# Minibinder mutations against a Moritella DUF2987 protein

The target was a DUF2987 domain-containing protein from Moritella.

Target sequence: MFNNHFIKVVLLSSLLVPSLSAQELVVGYDGFYNRIKNSKKEQYVNTKIGVFLNNSQTGKHCQIENAFINFEGAITDVEIGADSELLLPFDKDLRDNKAKLHVNVTDTASCDLAFQIMAAENNSAEYSTLSLVKQIEEFDLFLGNMAGYFGRMNLPATVGVQFIFDEPVDAYTASGNLFKSGQQISLSQDEIIRDKIAGIRFSKQPLRIVPLTEI

Starting binder, the first template: SLRLELAEALTEVIAALAEVKDSEGYEEIAERYQEVAGRIKEYKARRDAGEDDPAVARELIRELKDLKRDIRELAKKSGLGSLRFEEPRN

Modelled complex:
């Protein structure tokens, strides 16, 4: 008789304690403004800084539930892109008035701010050699301008691109030959010249296209 | 490969170093960076001459990772937001 009442009370208490630990991360918008401005320069036709949060335990992107900017009580939603990219606006008033970015994540481990130099557009499964050579040149220029004088003297060369996927894929040359397979596929200028690659085709769009650097 | 890992580690340090250029303590970190960068140039010259020593490359990668960690701590101390800055891992 006594155990039934006690057990029911304990079970109800346990059911009321599950993970309510969505984290809220708050950071000033002004720290992002200069990075976004630097990616808006005329010479960067297809290069940007991607903004992400990395899970400190898994090394993967944190799962973002929602994000918004608070500007003196006015709330503006922030769009979440592929692979949990924060798609921040470029707005001088947000910087000047010290607006706050709020990010709600479902992860319980700490989430670290991460920036990635990447192609602005990656919504194709096919890439010509001409477009890739232009992208490599933009990445090299962007990295050089980011690095400053002393950094440029030691900066590794941008020798190609790396295509990032959410699963392993096959990559084919424009002639139809299998080139590489994997979740990350690199393509260097040396490979383009040596193998006379006119273009590369995938079975799906990449998540990101990032610089390939080499020492 | 070790060449790609070394290049990635160096690029990450260069990007992180640019973020803290106005911070107190920058000069000490910049000196450590320049010393490691010089040794990377020597390693590359020896490797190009046929003397590729993977133990040297691994040591340089470790030193770059230590330097990146210290730059992140400087960024936190300098109040660059409520979040830690680090390079993307893709």
């Amino acid at each position: 008789m006594f155990n039934n009442h006690f057990i029911k009370v304990v079970l109800l208490s346990s059911l009321l304690v599950p993970s309510l630990s969505a984290q809220e991360l708050v950071v000033g918008y002004d720290g992002f403004y200069n990075r976004i401005k630097n990616s808006k320069k005329e010479q960067y036709v297809n290069t940007k800084i991607g903004v992400f949060l990395n899970n400190s335990q898994t090394g993967k992107h944190c799962q973002i539930e929602n994000a918004f900017i608070n500007f003196e009580g006015a709330i503006t939603d922030v769009e979440i892109g592929a692979d949990s990219e924060l798609l921040l606006p470029f707005d001088k008033d947000l910087r000047d008035n010290k607006a706050k970015l709020h990010v709600n994540v479902t992860d319980t481990a700490s989430c670290d701010l991460a920036f990635q130099i990447m192609a602005a557009e990656n919504n194709s499964a096919e890439y010509s050699t001409l477009s890739l050579v232009k992208q490599i040149e933009e990445f090299d220029l962007f990295l050089g301008n980011m690095a400053g004088y002393f950094g440029r003297m030691n900066l590794p060369a941008t020798v190609g691109v790396q295509f990032i996927f959410d699963e392993p894929v096959d990559a084919y040359t424009a002639s139809g030959n299998l080139f590489k397979s994997g979740q990350q596929i690199s393509l260097s200028q040396d490979e383009i010249i040596r193998d006379k690659i006119a273009g590369i085709r995938f079975s799906k769009q990449p998540l990101r296209i990032v610089p390939l650097t080499e020492i | 490969s070790l060449r790609l890992e070394l290049a990635e580690a160096l690029t990450e340090v260069i990007a992180a170093l640019a973020e803290v250029k106005d911070s107190e303590g920058y000069e000490e970190i910049a000196e450590r960076y320049q010393e490691v960068a010089g040794r990377i140039k020597e390693y590359k010259a020896r490797r190009d001459a046929g003397e590729d020593d993977p133990a040297v490359a691994r040591e340089l990668i470790r030193e770059l990772k230590d330097l990146k960690r210290d730059i992140r701590e400087l960024a936190k101390k300098s109040g660059l937001g409520s979040l830690r800055f680090e390079e993307p891992r893709n």

Every structure and binding verdict here came from computational prediction, not measurement.

## Trial 1: Glu86 to Met

The mutation was predicted to be neutral and was not kept. Glu86, in the binder's C-terminal loop, had no consistent partner, and methionine only grazed target Ala22, Gln23 and Glu24. The binder shifted, and its Ala15 left target Met146.

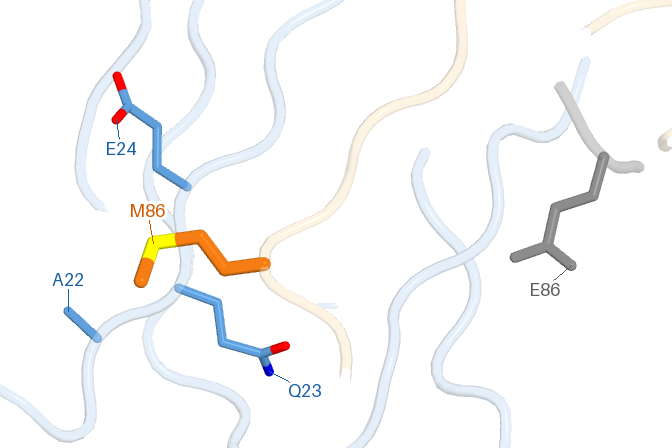
Glu86 (gray) to Met (orange), overlaid in the new pose, with target Ala22, Gln23 and Glu24 in blue. Here and below, any dashes link polar atoms that lie close in one sampled model; a bond that most other predictions lack is treated as absent in the text.

## Trial 2: Ala7 to Tyr

Predicted affinity fell, so the template stood. In binder helix 1, Ala7 had nestled against target Pro156, Thr213, Glu214 and Ile215. The variant could not be placed reliably, but the tyrosine ring was probably too large for that space.

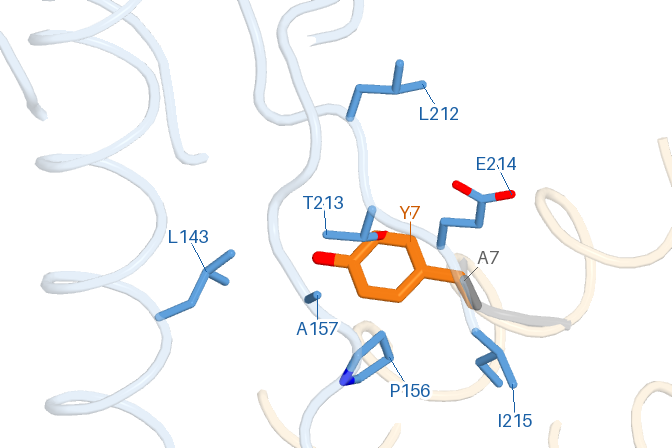
Ala7 to Tyr, laid onto the earlier pose, with target Pro156, Thr213, Glu214 and Ile215.

## Trial 3: Ala15 to Leu, Tyr33 to Phe, Pro88 to Ile

This variant was predicted to bind much more tightly and became the template. In helix 1, Leu15 reached target Met146 and Ala147, where alanine had met only Met146. In helix 2, Phe33 rested against target Asn154, replacing tyrosine's hydrogen bond. Loop position 88 remained without a stable partner.

Binder Arg3 also gained a salt bridge to target Glu214, and binder Leu4 met target Leu212. Greater nonpolar burial may have helped, but this trial could not separate the mutations.

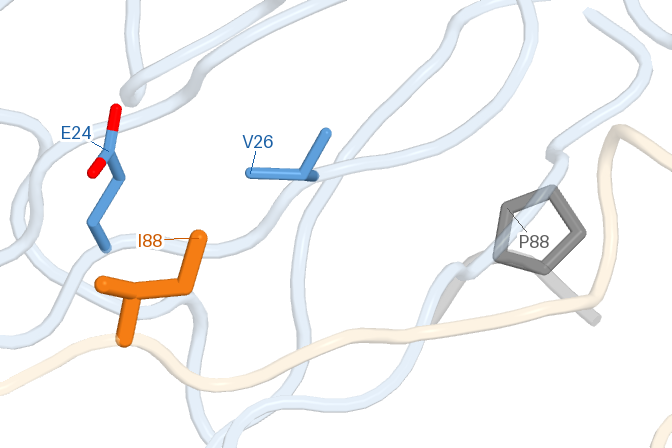
Pro88 to Ile, overlaid in the new pose, with target Glu24 and Val26.

## Trial 4: Ala18 to Trp

The predicted effect was strongly negative, and alanine stayed. Ala18 in helix 1 had skimmed target Met146 and Ala147, whereas tryptophan pressed against target Arg35 and Met146. Its bulk apparently displaced the helix: binder Leu4, Ala7 and Ile14 lost target Leu212, Pro156 and Gly151, respectively.

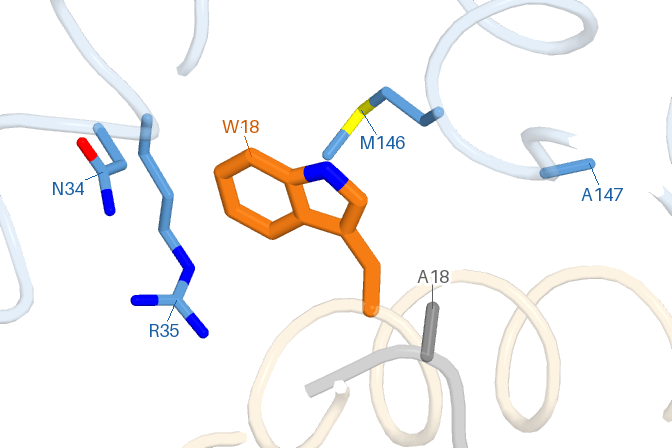
Ala18 to Trp, with target Asn34, Arg35, Met146 and Ala147.

## Trial 5: Tyr26 to Trp, Lys41 to Leu, Glu87 to His

Predicted affinity fell sharply, and all three were dropped. In helix 2, Trp26 leaned on target Phe150, which tyrosine had only brushed, and Leu41 traded lysine's hydrogen bond to target Asn154 for contact with neighbouring Leu155. Loop position 87, previously unengaged, hydrogen-bonded to target Gln23 and touched target Leu25.

The binder moved and, despite further new contacts, lost those to target Leu212, Pro156 and Gly151, as in trial 4. That suggested a poorer seating of helix 1, though no single mutation could be blamed.

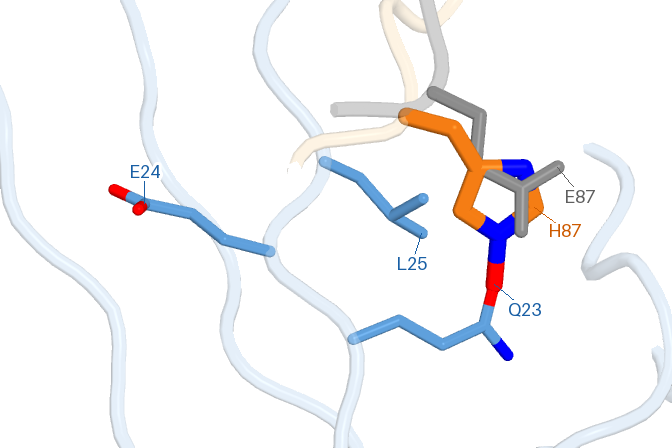
Glu87 to His, with target Gln23, Glu24 and Leu25.

## Trial 6: Ile88 to Pro

Restoring proline was predicted to be harmless, and the template kept Ile88. Neither residue held a lasting contact with the target. The predicted gain in trial 3 therefore probably came from Leu15, Phe33 or both.

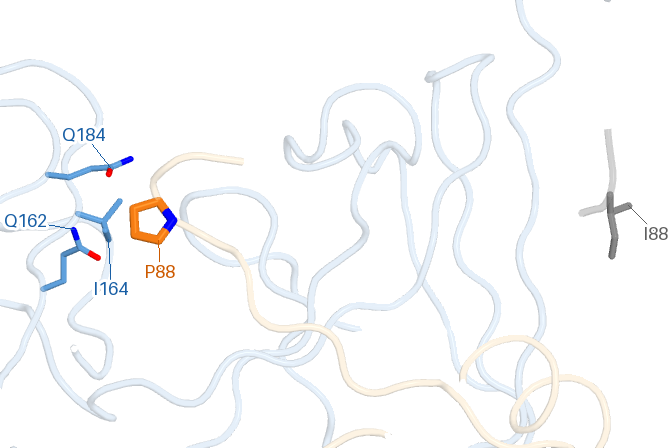
Ile88 to Pro, overlaid in the new pose, with target Gln162, Ile164 and Gln184.

## Trial 7: Ala18 to Val

Predicted affinity held about level, leaving the template unchanged. Valine firmed up alanine's faint contact with target Ala147, and binder Leu83 met target Leu113. Position 18 seemed to have room for modest growth, though not for tryptophan.

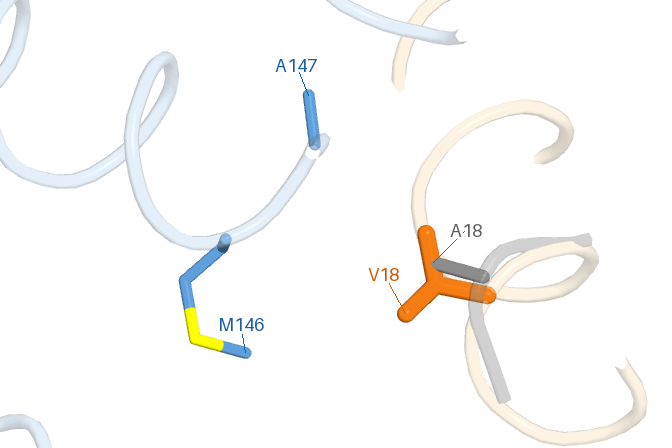
Ala18 to Val, with target Met146 and Ala147.

## Trial 8: Arg84 to Met

The mutation was predicted to be beneficial and entered the template. Arg84 in the loop had lacked a steady partner in the preceding template, while methionine lay against target Leu113, plausibly a better match for a nonpolar side chain.

In the altered pose, binder Phe85 and Ile88 reached target Asp112 and Gln23, respectively, and binder Glu86 formed a salt bridge with target Lys100. Binder Leu4 left target Leu212.

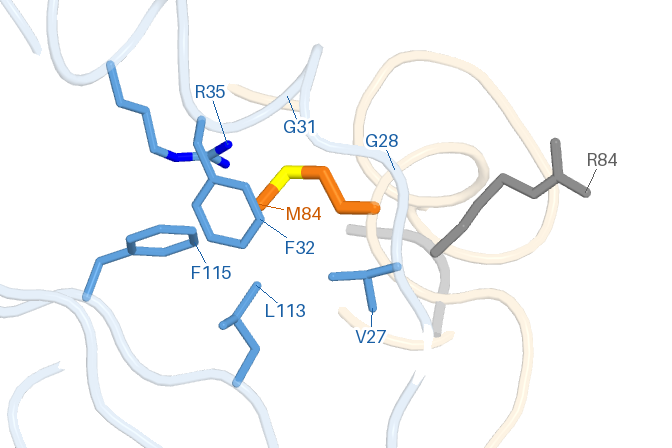
Arg84 to Met, overlaid in the new pose, with target Phe32, Arg35, Leu113 and Phe115.

## Trial 9: Ile88 to Pro, alongside Met84

The predicted effect was negligible, so Ile88 remained. Isoleucine had touched target Gln23 and Leu25, whereas proline met target Val210 in a shifted pose. Binder Met84 gained a backbone hydrogen bond with target Phe115, and binder Phe85 exchanged target Leu25, Asp112 and Leu113 for Ile117. The loop appeared to have comparably favorable placements.

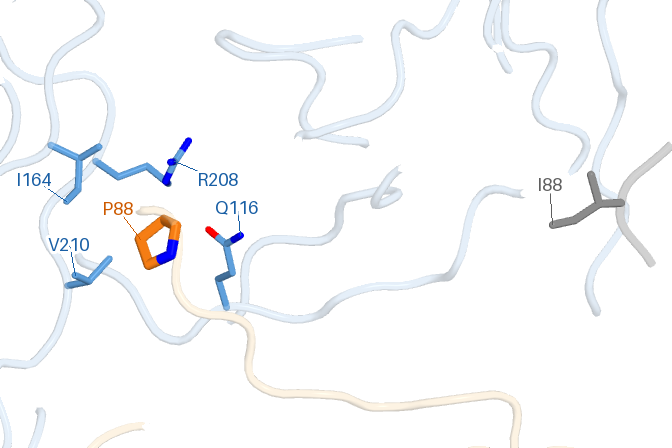
Ile88 to Pro, overlaid in the new pose, with target Gln116, Ile164, Arg208 and Val210.

## Trial 10: Met84 to Leu

Leucine was predicted to be neutral and was not adopted. Methionine's contact with target Leu113 gave way to a backbone hydrogen bond with target Phe115, while binder Phe85 lost target Asp112 and Leu113. Either nonpolar residue seemed acceptable here.

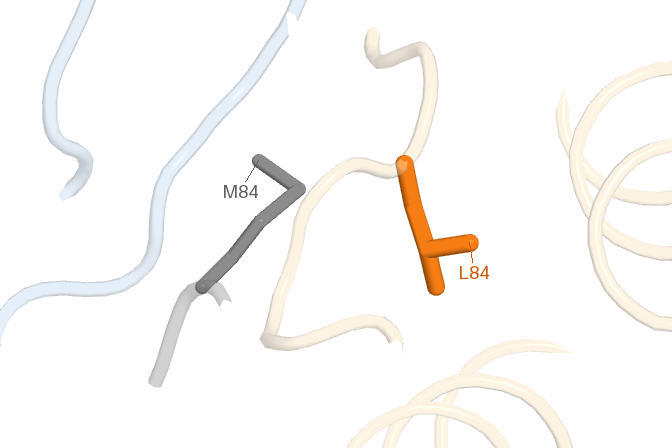
Met84 to Leu, overlaid in the new pose, with no target residue near enough to draw.

## Trial 11: Glu87 to Phe

Predicted affinity rose, and Phe87 joined the template. Glu87 had made a backbone hydrogen bond with target Val26, but phenylalanine settled against target Thr213 as the pose changed.

Binder Leu83 gained contact with target Phe32 and a backbone hydrogen bond to target Arg35, and binder Glu8 hydrogen-bonded to target Gln162. Binder Phe85 left target Leu25, Asp112 and Leu113. The benefit may have reflected the resettled loop as much as the new ring.

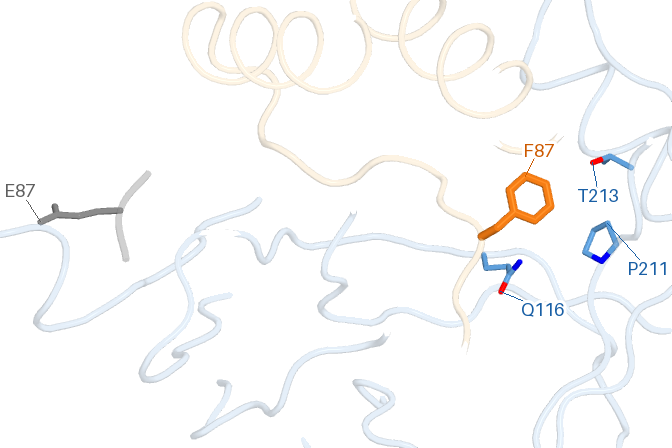
Glu87 to Phe, overlaid in the new pose, with target Gln116, Pro211 and Thr213.

## Trial 12: Met84 to Asp

This variant was predicted to bind more weakly and was set aside. Met84 had shared a backbone hydrogen bond with target Phe115, while aspartate only brushed target Val26 and Val27. The binder shifted, gaining hydrogen bonds through its Ser1 and Arg3 but pulling its Ala7 from target Pro156, Thr213 and Glu214. As arginine had also trailed methionine, charge seemed unwelcome here.

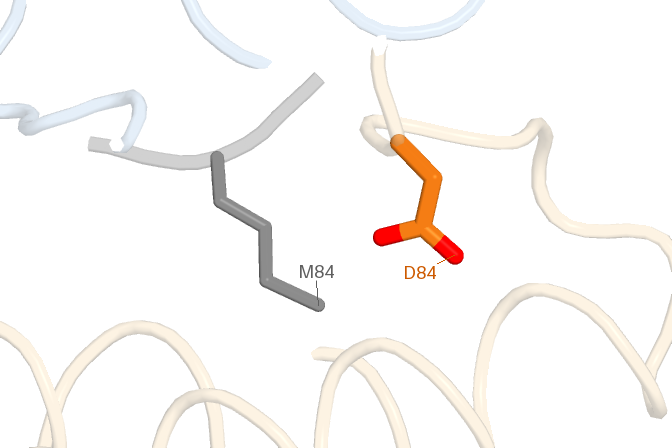
Met84 to Asp, overlaid in the new pose, with no target residue within drawing range.

## Trial 13: Arg47 to Lys

The swap was predicted to be harmless but was not carried forward. Arg47 in helix 2 had hydrogen-bonded to the backbone of target Ile215, a residue lysine scarcely reached. That bond appeared dispensable.

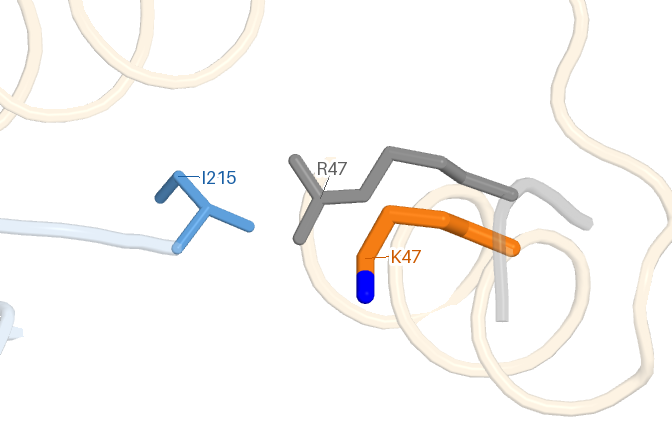
Arg47 to Lys, with target Ile215.

## Trial 14: Ile88 to Thr

Predicted affinity hardly moved, and the template stood. Isoleucine had rested on target Phe52, with a backbone hydrogen bond to target Arg208. Threonine instead touched target Asn54 and hydrogen-bonded to target His61 and Gln116, while binder Arg89 bonded to target Gln184. The polar contacts seemingly offset those lost.

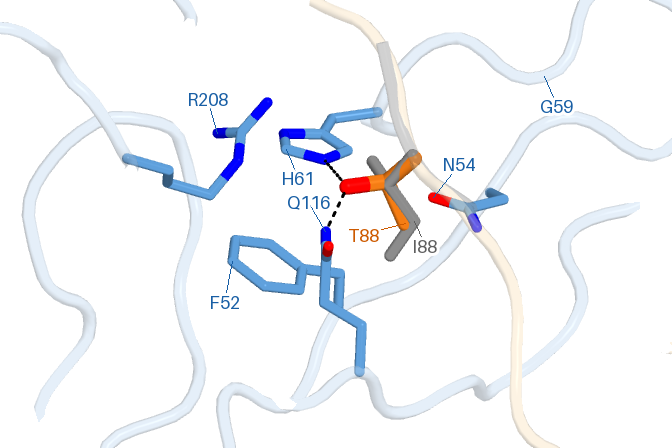
Ile88 to Thr, with target Phe52, Asn54, His61, Gln116 and Arg208.

## Trial 15: Thr11 to Met, Ala37 to Arg, Leu83 to Met

Together these were predicted to be neutral, and none was kept. In helix 1, Met11 extended threonine's contact with target Leu155 to Leu143, Pro156 and Thr213. In helix 2, Arg37 grazed target Asn154 as alanine had, and in the loop Met83 preserved leucine's contacts.

Binder Ala7 lost target Pro156, and binder Ala18 replaced Ile14 against target Ala147. Gains and losses may have cancelled.

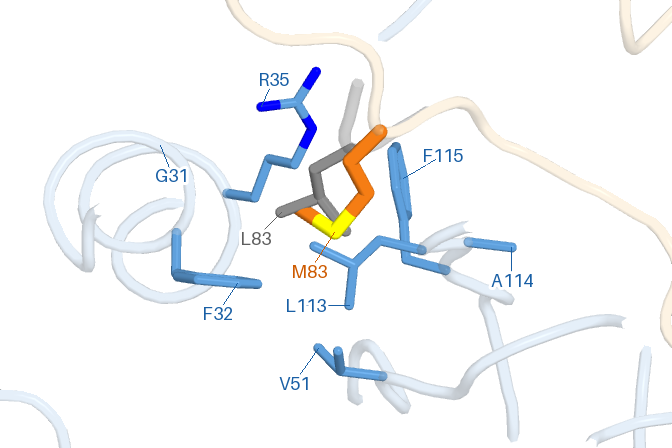
Leu83 to Met, with target Phe32, Arg35, Leu113, Ala114 and Phe115.

## Trial 16: Ala37 to Asn

The variant was predicted to bind about as tightly as the template, which was retained. Asparagine turned alanine's glancing contact with target Asn154 into closer packing and a hydrogen bond. Binder Phe33 lost its contact with that residue, perhaps erasing any benefit.

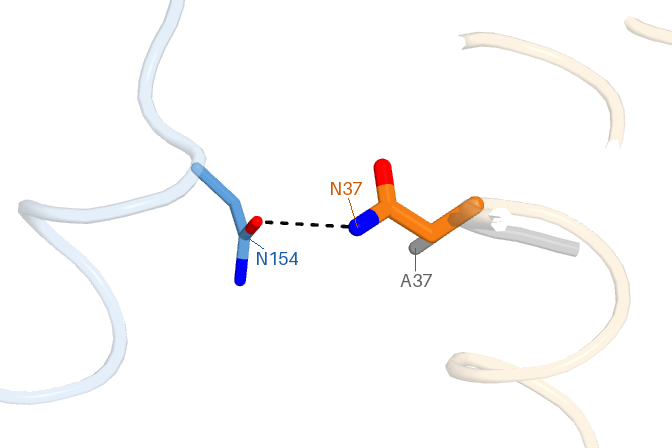
Ala37 to Asn, with target Asn154.

## The final template and the target's preferences

The best design came from trial 11 and was predicted to bind far more tightly than the start, with a confidently modelled interface. It carried Ala15 to Leu, Tyr33 to Phe, Arg84 to Met, Glu87 to Phe and Pro88 to Ile.

Final sequence: SLRLELAEALTEVILALAEVKDSEGYEEIAERFQEVAGRIKEYKARRDAGEDDPAVARELIRELKDLKRDIRELAKKSGLGSLMFEFIRN

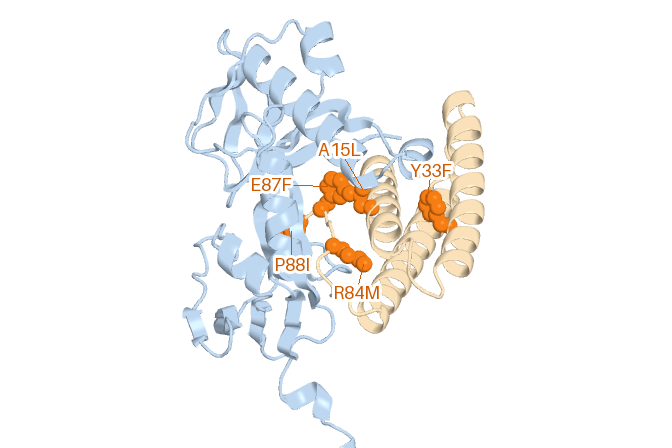
The final complex, with the target pale blue, the binder pale orange and the mutated side chains as orange spheres.

The predictions favored a largely nonpolar face on binder helix 1. Small Ala7 fitted against target Pro156 and Thr213 to Ile215, while binder Ile14 and Leu15 together covered target Met146, Ala147 and Leu155. Binder Leu15 and Phe33 were supported only as a pair, and position 18 suited alanine or valine.

In the binder's loop, the predictions favored methionine or leucine at 84 and phenylalanine over glutamate at 87. In the final model, the backbones of binder Met84 and Glu86 paired with target Phe115, with nonpolar binder Leu83 and Phe85 packed alongside. Binder positions 37, 47 and 88 tolerated the substitutions tried.

The predictions disfavored large aromatics at binder positions 7 and 18, charge at 84, and the combination of Trp26, Leu41 and His87. New contacts were a poor trade when they appeared to unseat helix 1.